Designing a minibinder against Sen15

The target is a Sen15 domain-containing protein from the fungus Peniophora sp. CONT, named for a subunit of the tRNA-splicing endonuclease. Its binding site combines an exposed strand with neighboring helices and loops. The 80-residue binder approaches it with two helices and a short strand.

Target sequence: MEAHPTFAALAPFFARYSPAVQGVAFQTYNDLLLSQRWADPRVLDLPACVRCAFEGVPPNSDCRALVVPCALVESISLDWLDRAFEGMDRPEKIFLAIVSDDSSIVYYKLTACINKPPV

Starting binder: QKQLLYNMLDSLEDPEGIGANIGGKPKYAPISSKEAREEVAFYRSILDSLDDKDPNKEEILNIVAQNIIKLAVRMAKAQQ

Modelled complex:
């Protein structure tokens, strides 16, 4: 038994996307599972941003979190961010997992349009 | 379009907005250094003054977005 379930969960998505995208997605998924100890992270397809994304409930939270991995050196546009929200069924928030060249990961909470129905 | 960037700047001031972990309170509060606050204020002033009909609007917004992301990483790494 050499393959972990994490490899099986990611394998279908890795074939579709570039090695750079595969790398940041793998690093992020492993961080969520092994460092942050998410119980059951799911892998989602996000073709609008040409990568996969992740969904799960962090151990200290009641609410599911949506995570989109990217490299710090990527040129991310405002349109790209809009496509991420739309491709994930317009959640109120996502977390951008920003992977640096030193393999560190920073999670940045992004909140959808602030124009909420206030009244 | 600008509203997403305002939300991104608000997240830099949120104790849970950036960090190495999701869903937990950070061990260190977001850096409230004078330099970080001034940089956030600078991006807010750019957004406040940007004319919706400026022919360079989209380019400026994309530059601001990229710089905010870089700032977030610098702030998170400065916490250790």
């Amino acid at each position: 038994m050499e393959a972990h379930p994490t490899f099986a969960a990611l394998a279908p998505f890795f074939a579709r996307y570039s090695p750079a995208v595969q790398g940041v997605a793998f690093q992020t998924y492993n961080d969520l599972l092994l460092s942050q100890r998410w119980a059951d992270p799911r892998v989602l397809d996000l073709p609008a941003c040409v990568r996969c994304a992740f969904e799960g409930v962090p151990p200290n939270s009641d609410c599911r979190a949506l995570v989109v991995p990217c490299a710090l050196v990527e040129s991310i546009s405002l349109d790209w961010l809009d496509r991420a929200f739309e491709g994930m069924d317009r959640p109120e928030k996502i977390f951008l997992a920003i992977v640096s060249d030193d393999s560190s990961i920073v999670y940045y909470k992004l909140t959808a349009c602030i124009n909420k129905p206030p009244v | 379009q600008k509203q997403l960037l305002y939300n991104m700047l608000d997240s830099l001031e949120d104790p849970e907005g950036i960090g190495a972990n999701i869903g937990g309170k950070p061990k260190y509060a977001p850096i409230s250094s004078k330099e970080a606050r001034e940089e956030v204020a600078f991006y807010r002033s750019i957004l406040d003054s940007l004319d919706d009909k400026d022919p360079n609007k989209e380019e400026i917004l994309n530059i601001v977005a990229q710089n905010i992301i870089k700032l977030a990483v610098r702030m998170a790494k400065a916490q250790q």

All structures here are computer models, and the binding effects are predicted from their interfaces rather than measured. Each step alters the binder in the working design, the best version so far, and is judged against it.

1. Following P26L, predicted binding is enhanced. P26, on the binder's second strand, has no lasting target contact, and leucine only grazes target Q36 and Y107. Nearby, binder N21 gains hydrogen bonds to target D31 and S35, while binder A20 and I22 lose theirs to Q36. The benefit may therefore be indirect, through a resettling of the strands once the rigid proline is gone. P26L enters the working design.

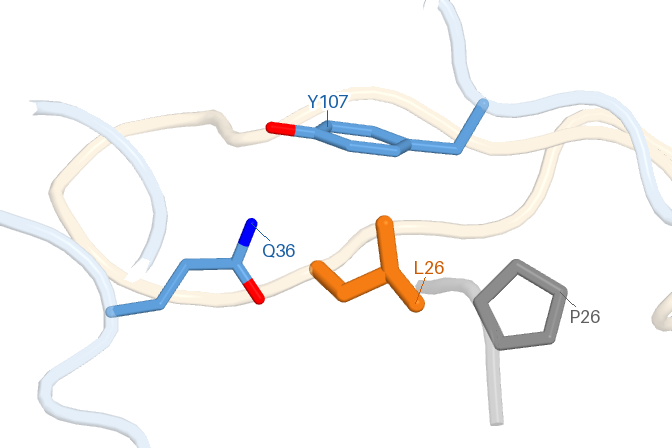
P26L near target Q36 and Y107, with the old binder laid onto the new pose, the old side chain gray, the new one orange and target residues blue. Throughout, dashed lines are the polar contacts of just the one model drawn; the discussion ignores those that don't recur across predictions.

2. For Q3N + G17L, the prediction in two words is much worse. N3, in the first helix, packs against target C113. Loop residue 17 keeps its backbone hydrogen bond to target K109 and adds packing there, but binder D14 loses its salt bridge to K109 and binder I18 leaves target Y108. The loop may need glycine's flexibility, although Q3N could also contribute.

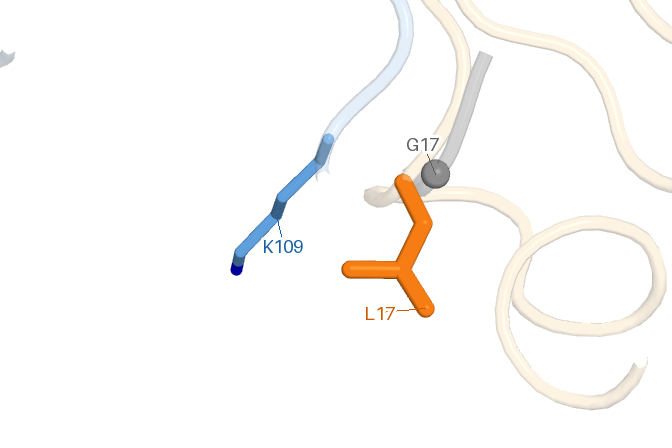
G17L beside target K109.

3. With N7R + M8S, the binder is predicted to bind less avidly. In the first helix, arginine trades N7's hydrogen bond to the target T111 backbone for packing on T111 and C113. Serine gives up M8's packing against target L81, Y108 and L110. Leaving that hydrophobic patch uncovered is a plausible cost.

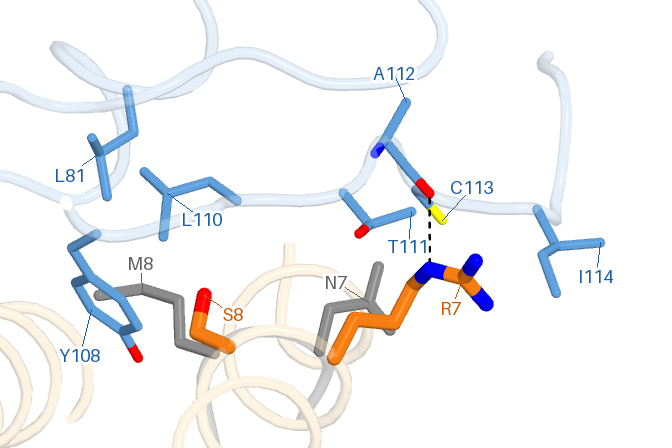
N7R + M8S among target L81, Y108, L110, T111 and C113.

4. Relative to the working design, Q1E + A76S is expected to bind far worse. The terminal Q1 packs on target L78 and hydrogen-bonds to target D82; glutamate loses the bond and may be repelled by the aspartate. In the third helix, S76 still meets target V106, but offers a hydroxyl to a nonpolar partner. Either mismatch could matter.

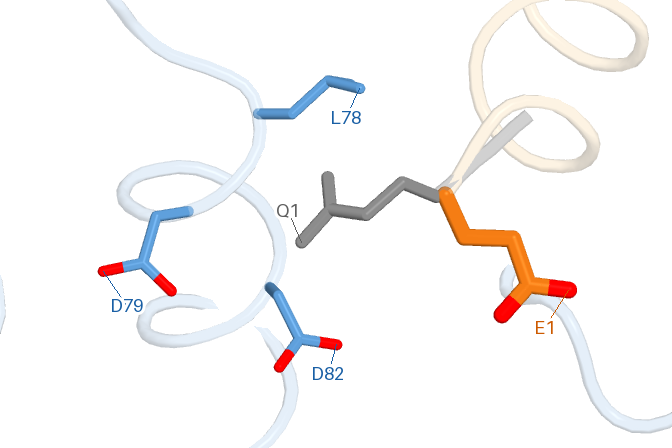
Q1E near target L78 and D82.

5. Following D14Y + A65L, predicted binding is sharply reduced. Tyrosine removes the loop's salt bridge to target K109. In the third helix, A65 touches only target L78, whereas leucine also reaches I76, S77 and L81. Binder M8 meanwhile loses L81, so the added bulk may displace useful packing.

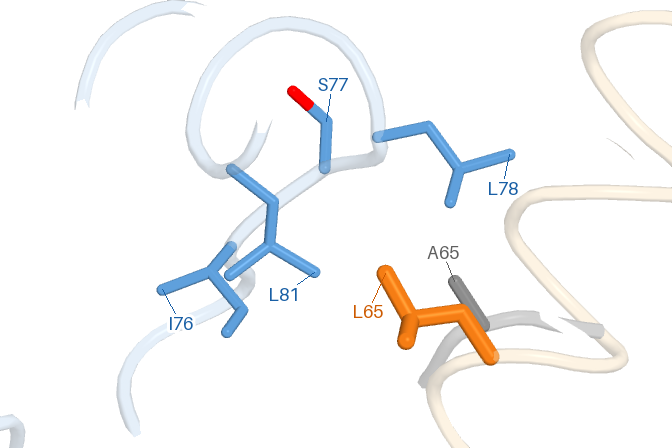
A65L beside target I76, S77, L78 and L81.

6. M8Y + L9Y is expected to be, in short, much worse. Y8 retains target L81 and L110 but no longer packs on Y108, and binder L4 loses L81. Position 9 remains marginal to the interface. A rigid ring may fit this patch less well than flexible methionine.

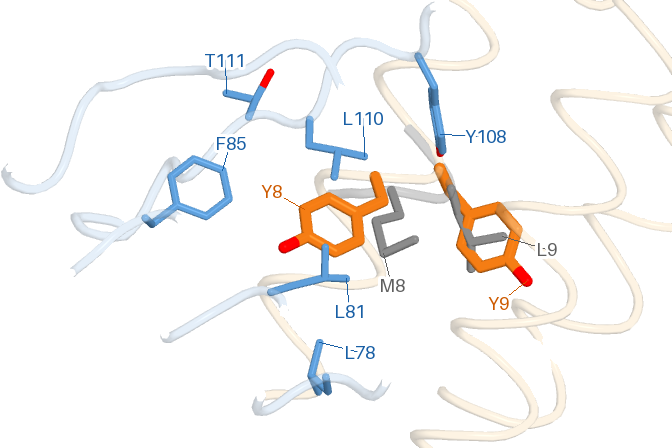
M8Y + L9Y near target L81, Y108 and L110.

7. With A76L, the binder is predicted to hold the target less tightly. Both residues pack on target V106, so the contacts do not explain the decline. Taken with step 4, it suggests a preference for a small, nonpolar side chain.

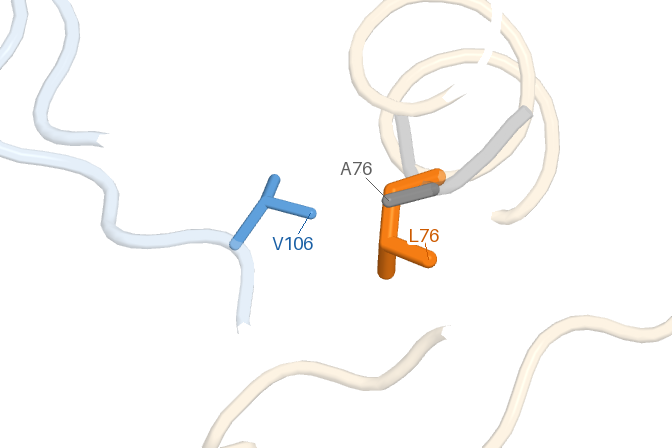
A76L against target V106.

8. Compared with the working design, N21Y + N62D is expected to bind about the same and is not adopted. On the first strand, tyrosine loses target D31 but packs on S35 and Q36 and hydrogen-bonds to the S35 backbone. In the third helix, D62 preserves asparagine's packing on target S77 and its bond to the L78 backbone. Both polar surfaces seem to accept alternatives.

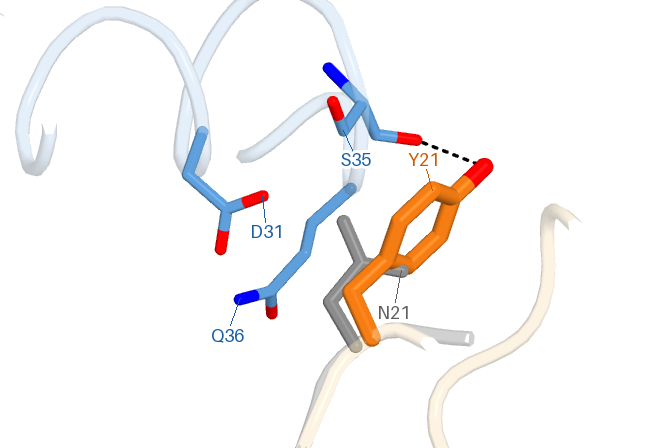
N21Y near target D31, S35 and Q36.

9. Following Q66S, computed binding is reduced. Q66, in the third helix, only brushes target S75 and I76, and serine brushes I76 alone. Binder N21 also loses its bond to target S35. Glutamine's reach may help, but these small changes give no clear explanation.

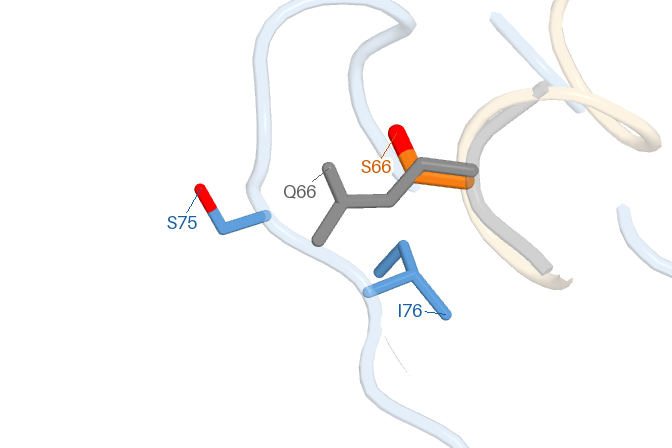
Q66S near target S75 and I76.

10. The forecast for I18Y + N21K is, briefly, far worse. Y18 packs on target Y108 as isoleucine does, while K21 loses the hydrogen bonds to target D31 and S35 and scarcely reaches D31. The larger ring could be disturbing the first strand, but the two effects are not separated here.

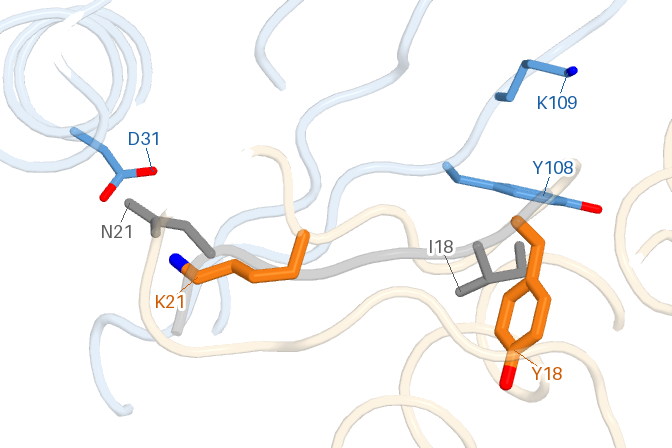
I18Y + N21K near target D31, Y108 and K109, with the old binder laid onto the new pose.

11. With A20V + A72V, the binder is predicted to bind much as before, and neither is kept. V20, on the first strand, makes only glancing contact. V72, in the third helix, adds target I98 to alanine's contact with Y108. However, binder M8, I18 and V73 lose packing on target L110, Y108 and V106, respectively, which may cancel the gain.

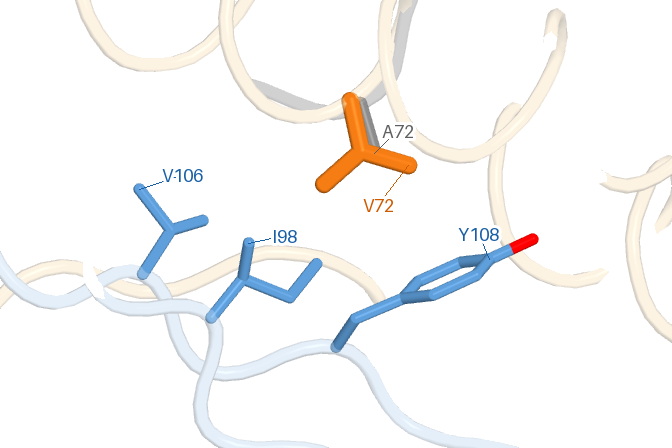
A72V among target I98, V106 and Y108.

12. Relative to the working design, L5I + K77Q is expected to bind much worse. I5, in the first helix, still meets target L78, but binder M8 loses target L81 and L110. In the third helix, neutral glutamine cannot maintain K77's salt bridge to target D102. Lost charge pairing and disturbed packing are both plausible causes.

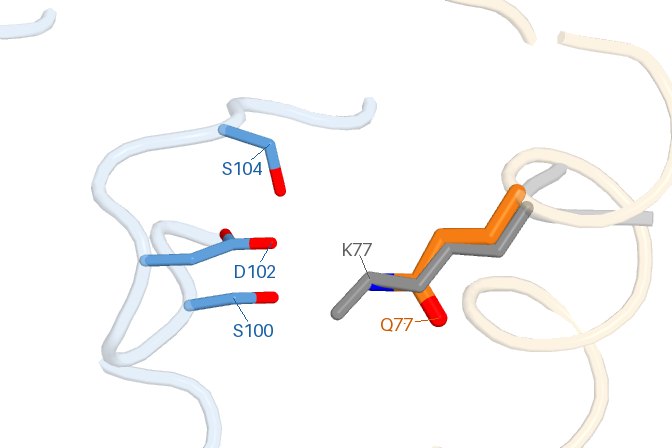
K77Q near target S100, D102 and S104.

13. Following N7Y + D14S, predicted binding is essentially unaltered, so the working design stands. Y7 exchanges the bond to the target T111 backbone for packing on A112 and C113, and S14 gives up the K109 salt bridge. Unless the tyrosine compensates, that bridge is worth little, which points toward A65L as the liability in step 5.

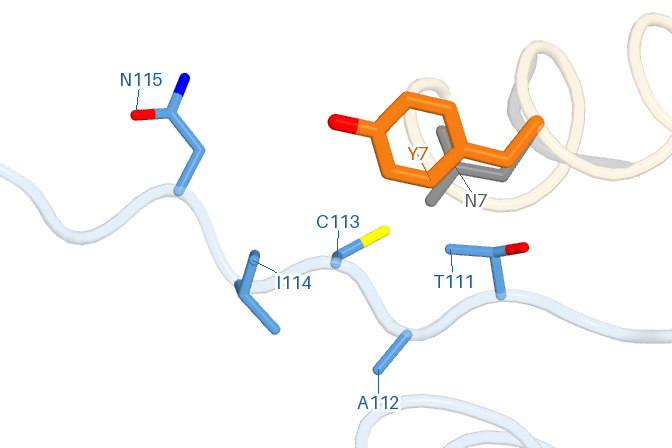
N7Y near target T111, A112 and C113.

14. In a word, G19K + I68M is predicted to be better. K19 keeps the first strand's backbone bond to target Y107, while M68, in the third helix, loosens its contact with Y108. Along the strand, binder A20 and I22 now pack on target V106 and S104, and binder N21 pairs with the I105 backbone. Replacing glycine may steady this strand pairing, though neither substitution is tested alone. Both are carried forward.

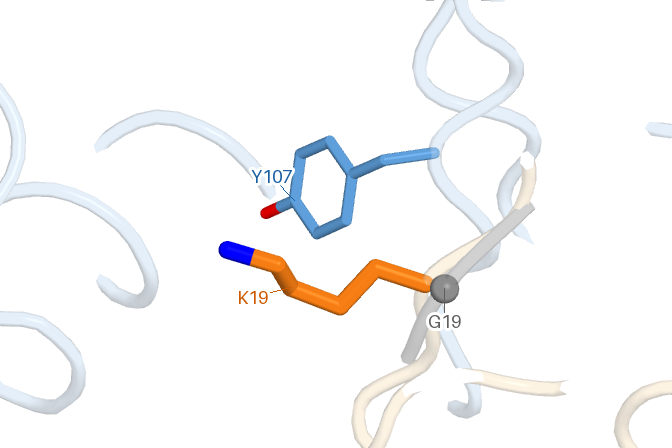
G19K beside target Y107.

15. With L4R + I22G, the binder is expected to bind less avidly. In the first helix, R4 keeps target L81, adds L78, F85 and C113, and forms a salt bridge with D82. G22 loses target S104, and binder A20 leaves V106. A loosened strand, or a charge among hydrophobic residues, may outweigh the new contacts.

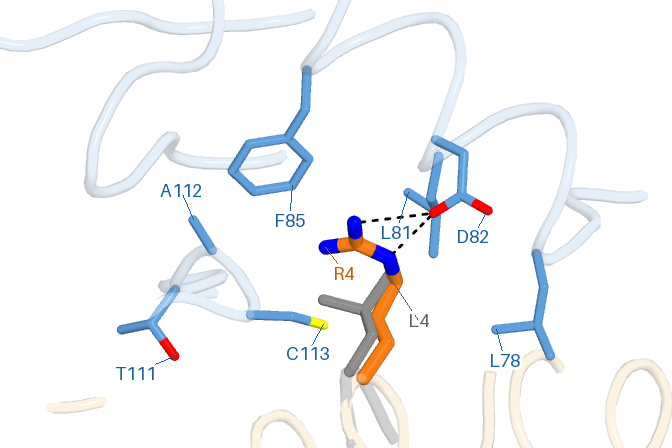
L4R among target L78, L81, D82, F85 and C113.

16. Against the working design, Q3H + L61Q is predicted to bind better. H3 still packs on target C113, and Q61, in the third helix, on target L78. The visible gain is at binder L4, which extends to target L78 and F85. The first helix may sit more snugly, but the credit cannot be divided. Both join the working design.

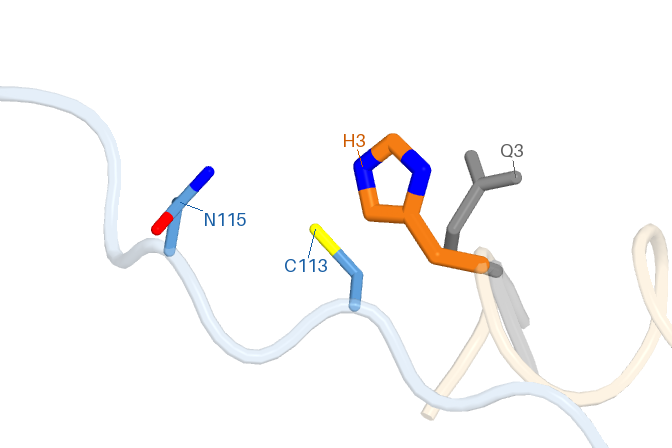
Q3H near target C113 and N115.

17. Following N21M + A72W, predicted binding is greatly reduced. The pose shifts, and M21 leaves target D31 and I105 for K93, F95 and K109. W72 spreads across target V106, Y107 and Y108 and bonds to the Y107 backbone, while binder G17 and K19 lose their backbone pairing. Since valine is tolerated at 72 in step 11, tryptophan may simply be too large, prying the strands apart.

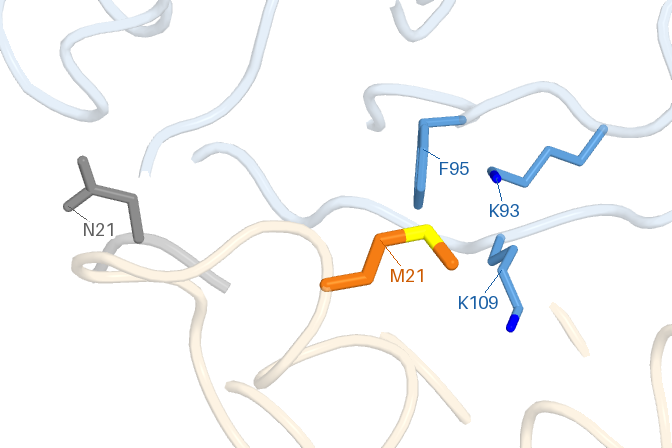
N21M near target K93, F95 and K109, with the old binder laid onto the new pose.

18. N21K is predicted to be, in a word, neutral, and is not retained. Lysine keeps the backbone pairing with target I105, forms a salt bridge with D31 and bonds to S35, while binder I22 loses target S104. This tolerance implicates I18Y in step 10, although the working design has changed since then.

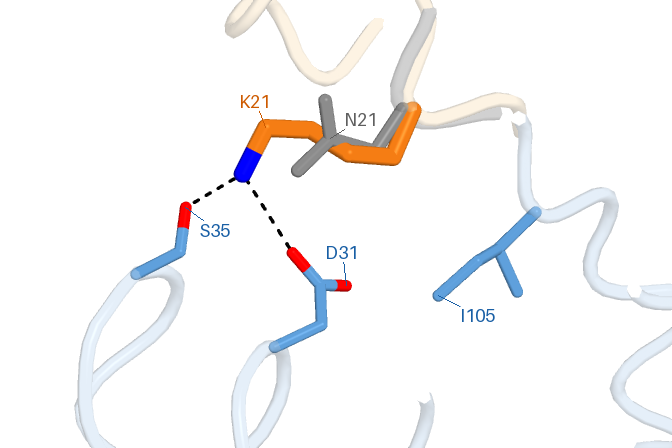
N21K near target D31, S35 and I105.

19. With M8L + G17N, the binder is predicted to bind far less avidly. L8 keeps target Y108 and L110 but loses L81. N17 packs on target K109, and the D14 salt bridge and I18 packing disappear, as in step 2. Both leucine's shorter reach and the loss of glycine may contribute.

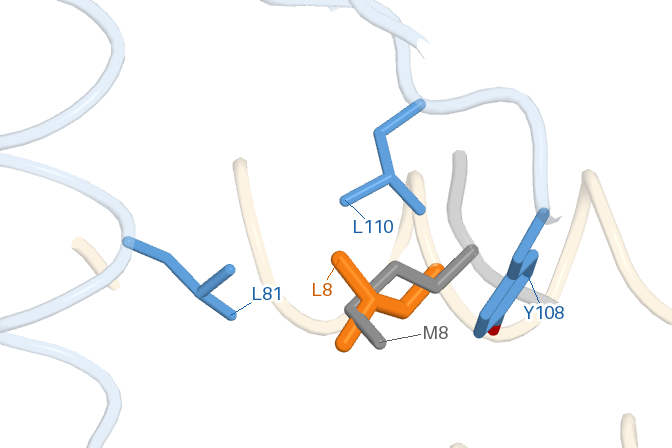
M8L near target L81, Y108 and L110.

The best design is that of step 16, carrying Q3H + G19K + P26L + L61Q + I68M. Its interface is modelled with confidence, and it is predicted to bind far better than the start.

Final binder: QKHLLYNMLDSLEDPEGIKANIGGKLKYAPISSKEAREEVAFYRSILDSLDDKDPNKEEIQNIVAQNMIKLAVRMAKAQQ

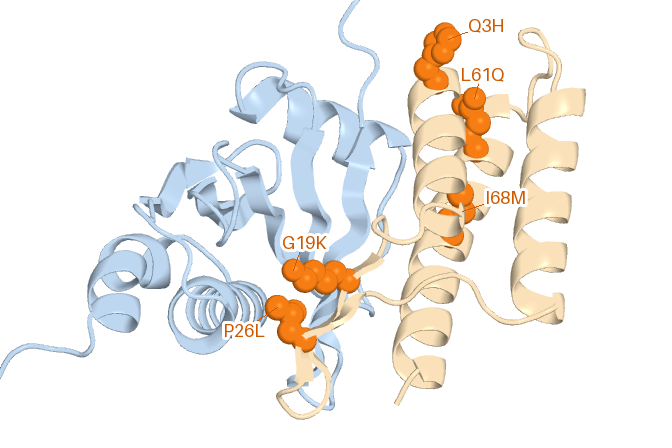
The final complex, with the target pale blue, the binder pale orange and side chains that differ from the start shown as orange spheres.

The predictions favor a binder that pairs with the target's exposed strand and covers the hydrophobic surface beside it. Binder residues 17, 19 and 21 supply backbone bonds to target K109, Y107 and I105, with glycine favored at 17, isoleucine at 18 and lysine accepted at 19. Binder L4, L5 and M8 cover target L78, L81, F85, Y108 and L110; every variant that replaces the flexible methionine fares worse. Binder I69, A72, V73 and A76 provide nonpolar cover for target I98, V106 and Y108. At the margins, the predictions favor leucine over proline at binder position 26, glutamine at 66 and lysine at 77, opposite target D102, while positions 7, 14, 21 and 62 allow some variety. They discourage bulk at binder positions 18, 65, 72 and 76 and an acidic residue near target D82, although most of this evidence comes from paired substitutions.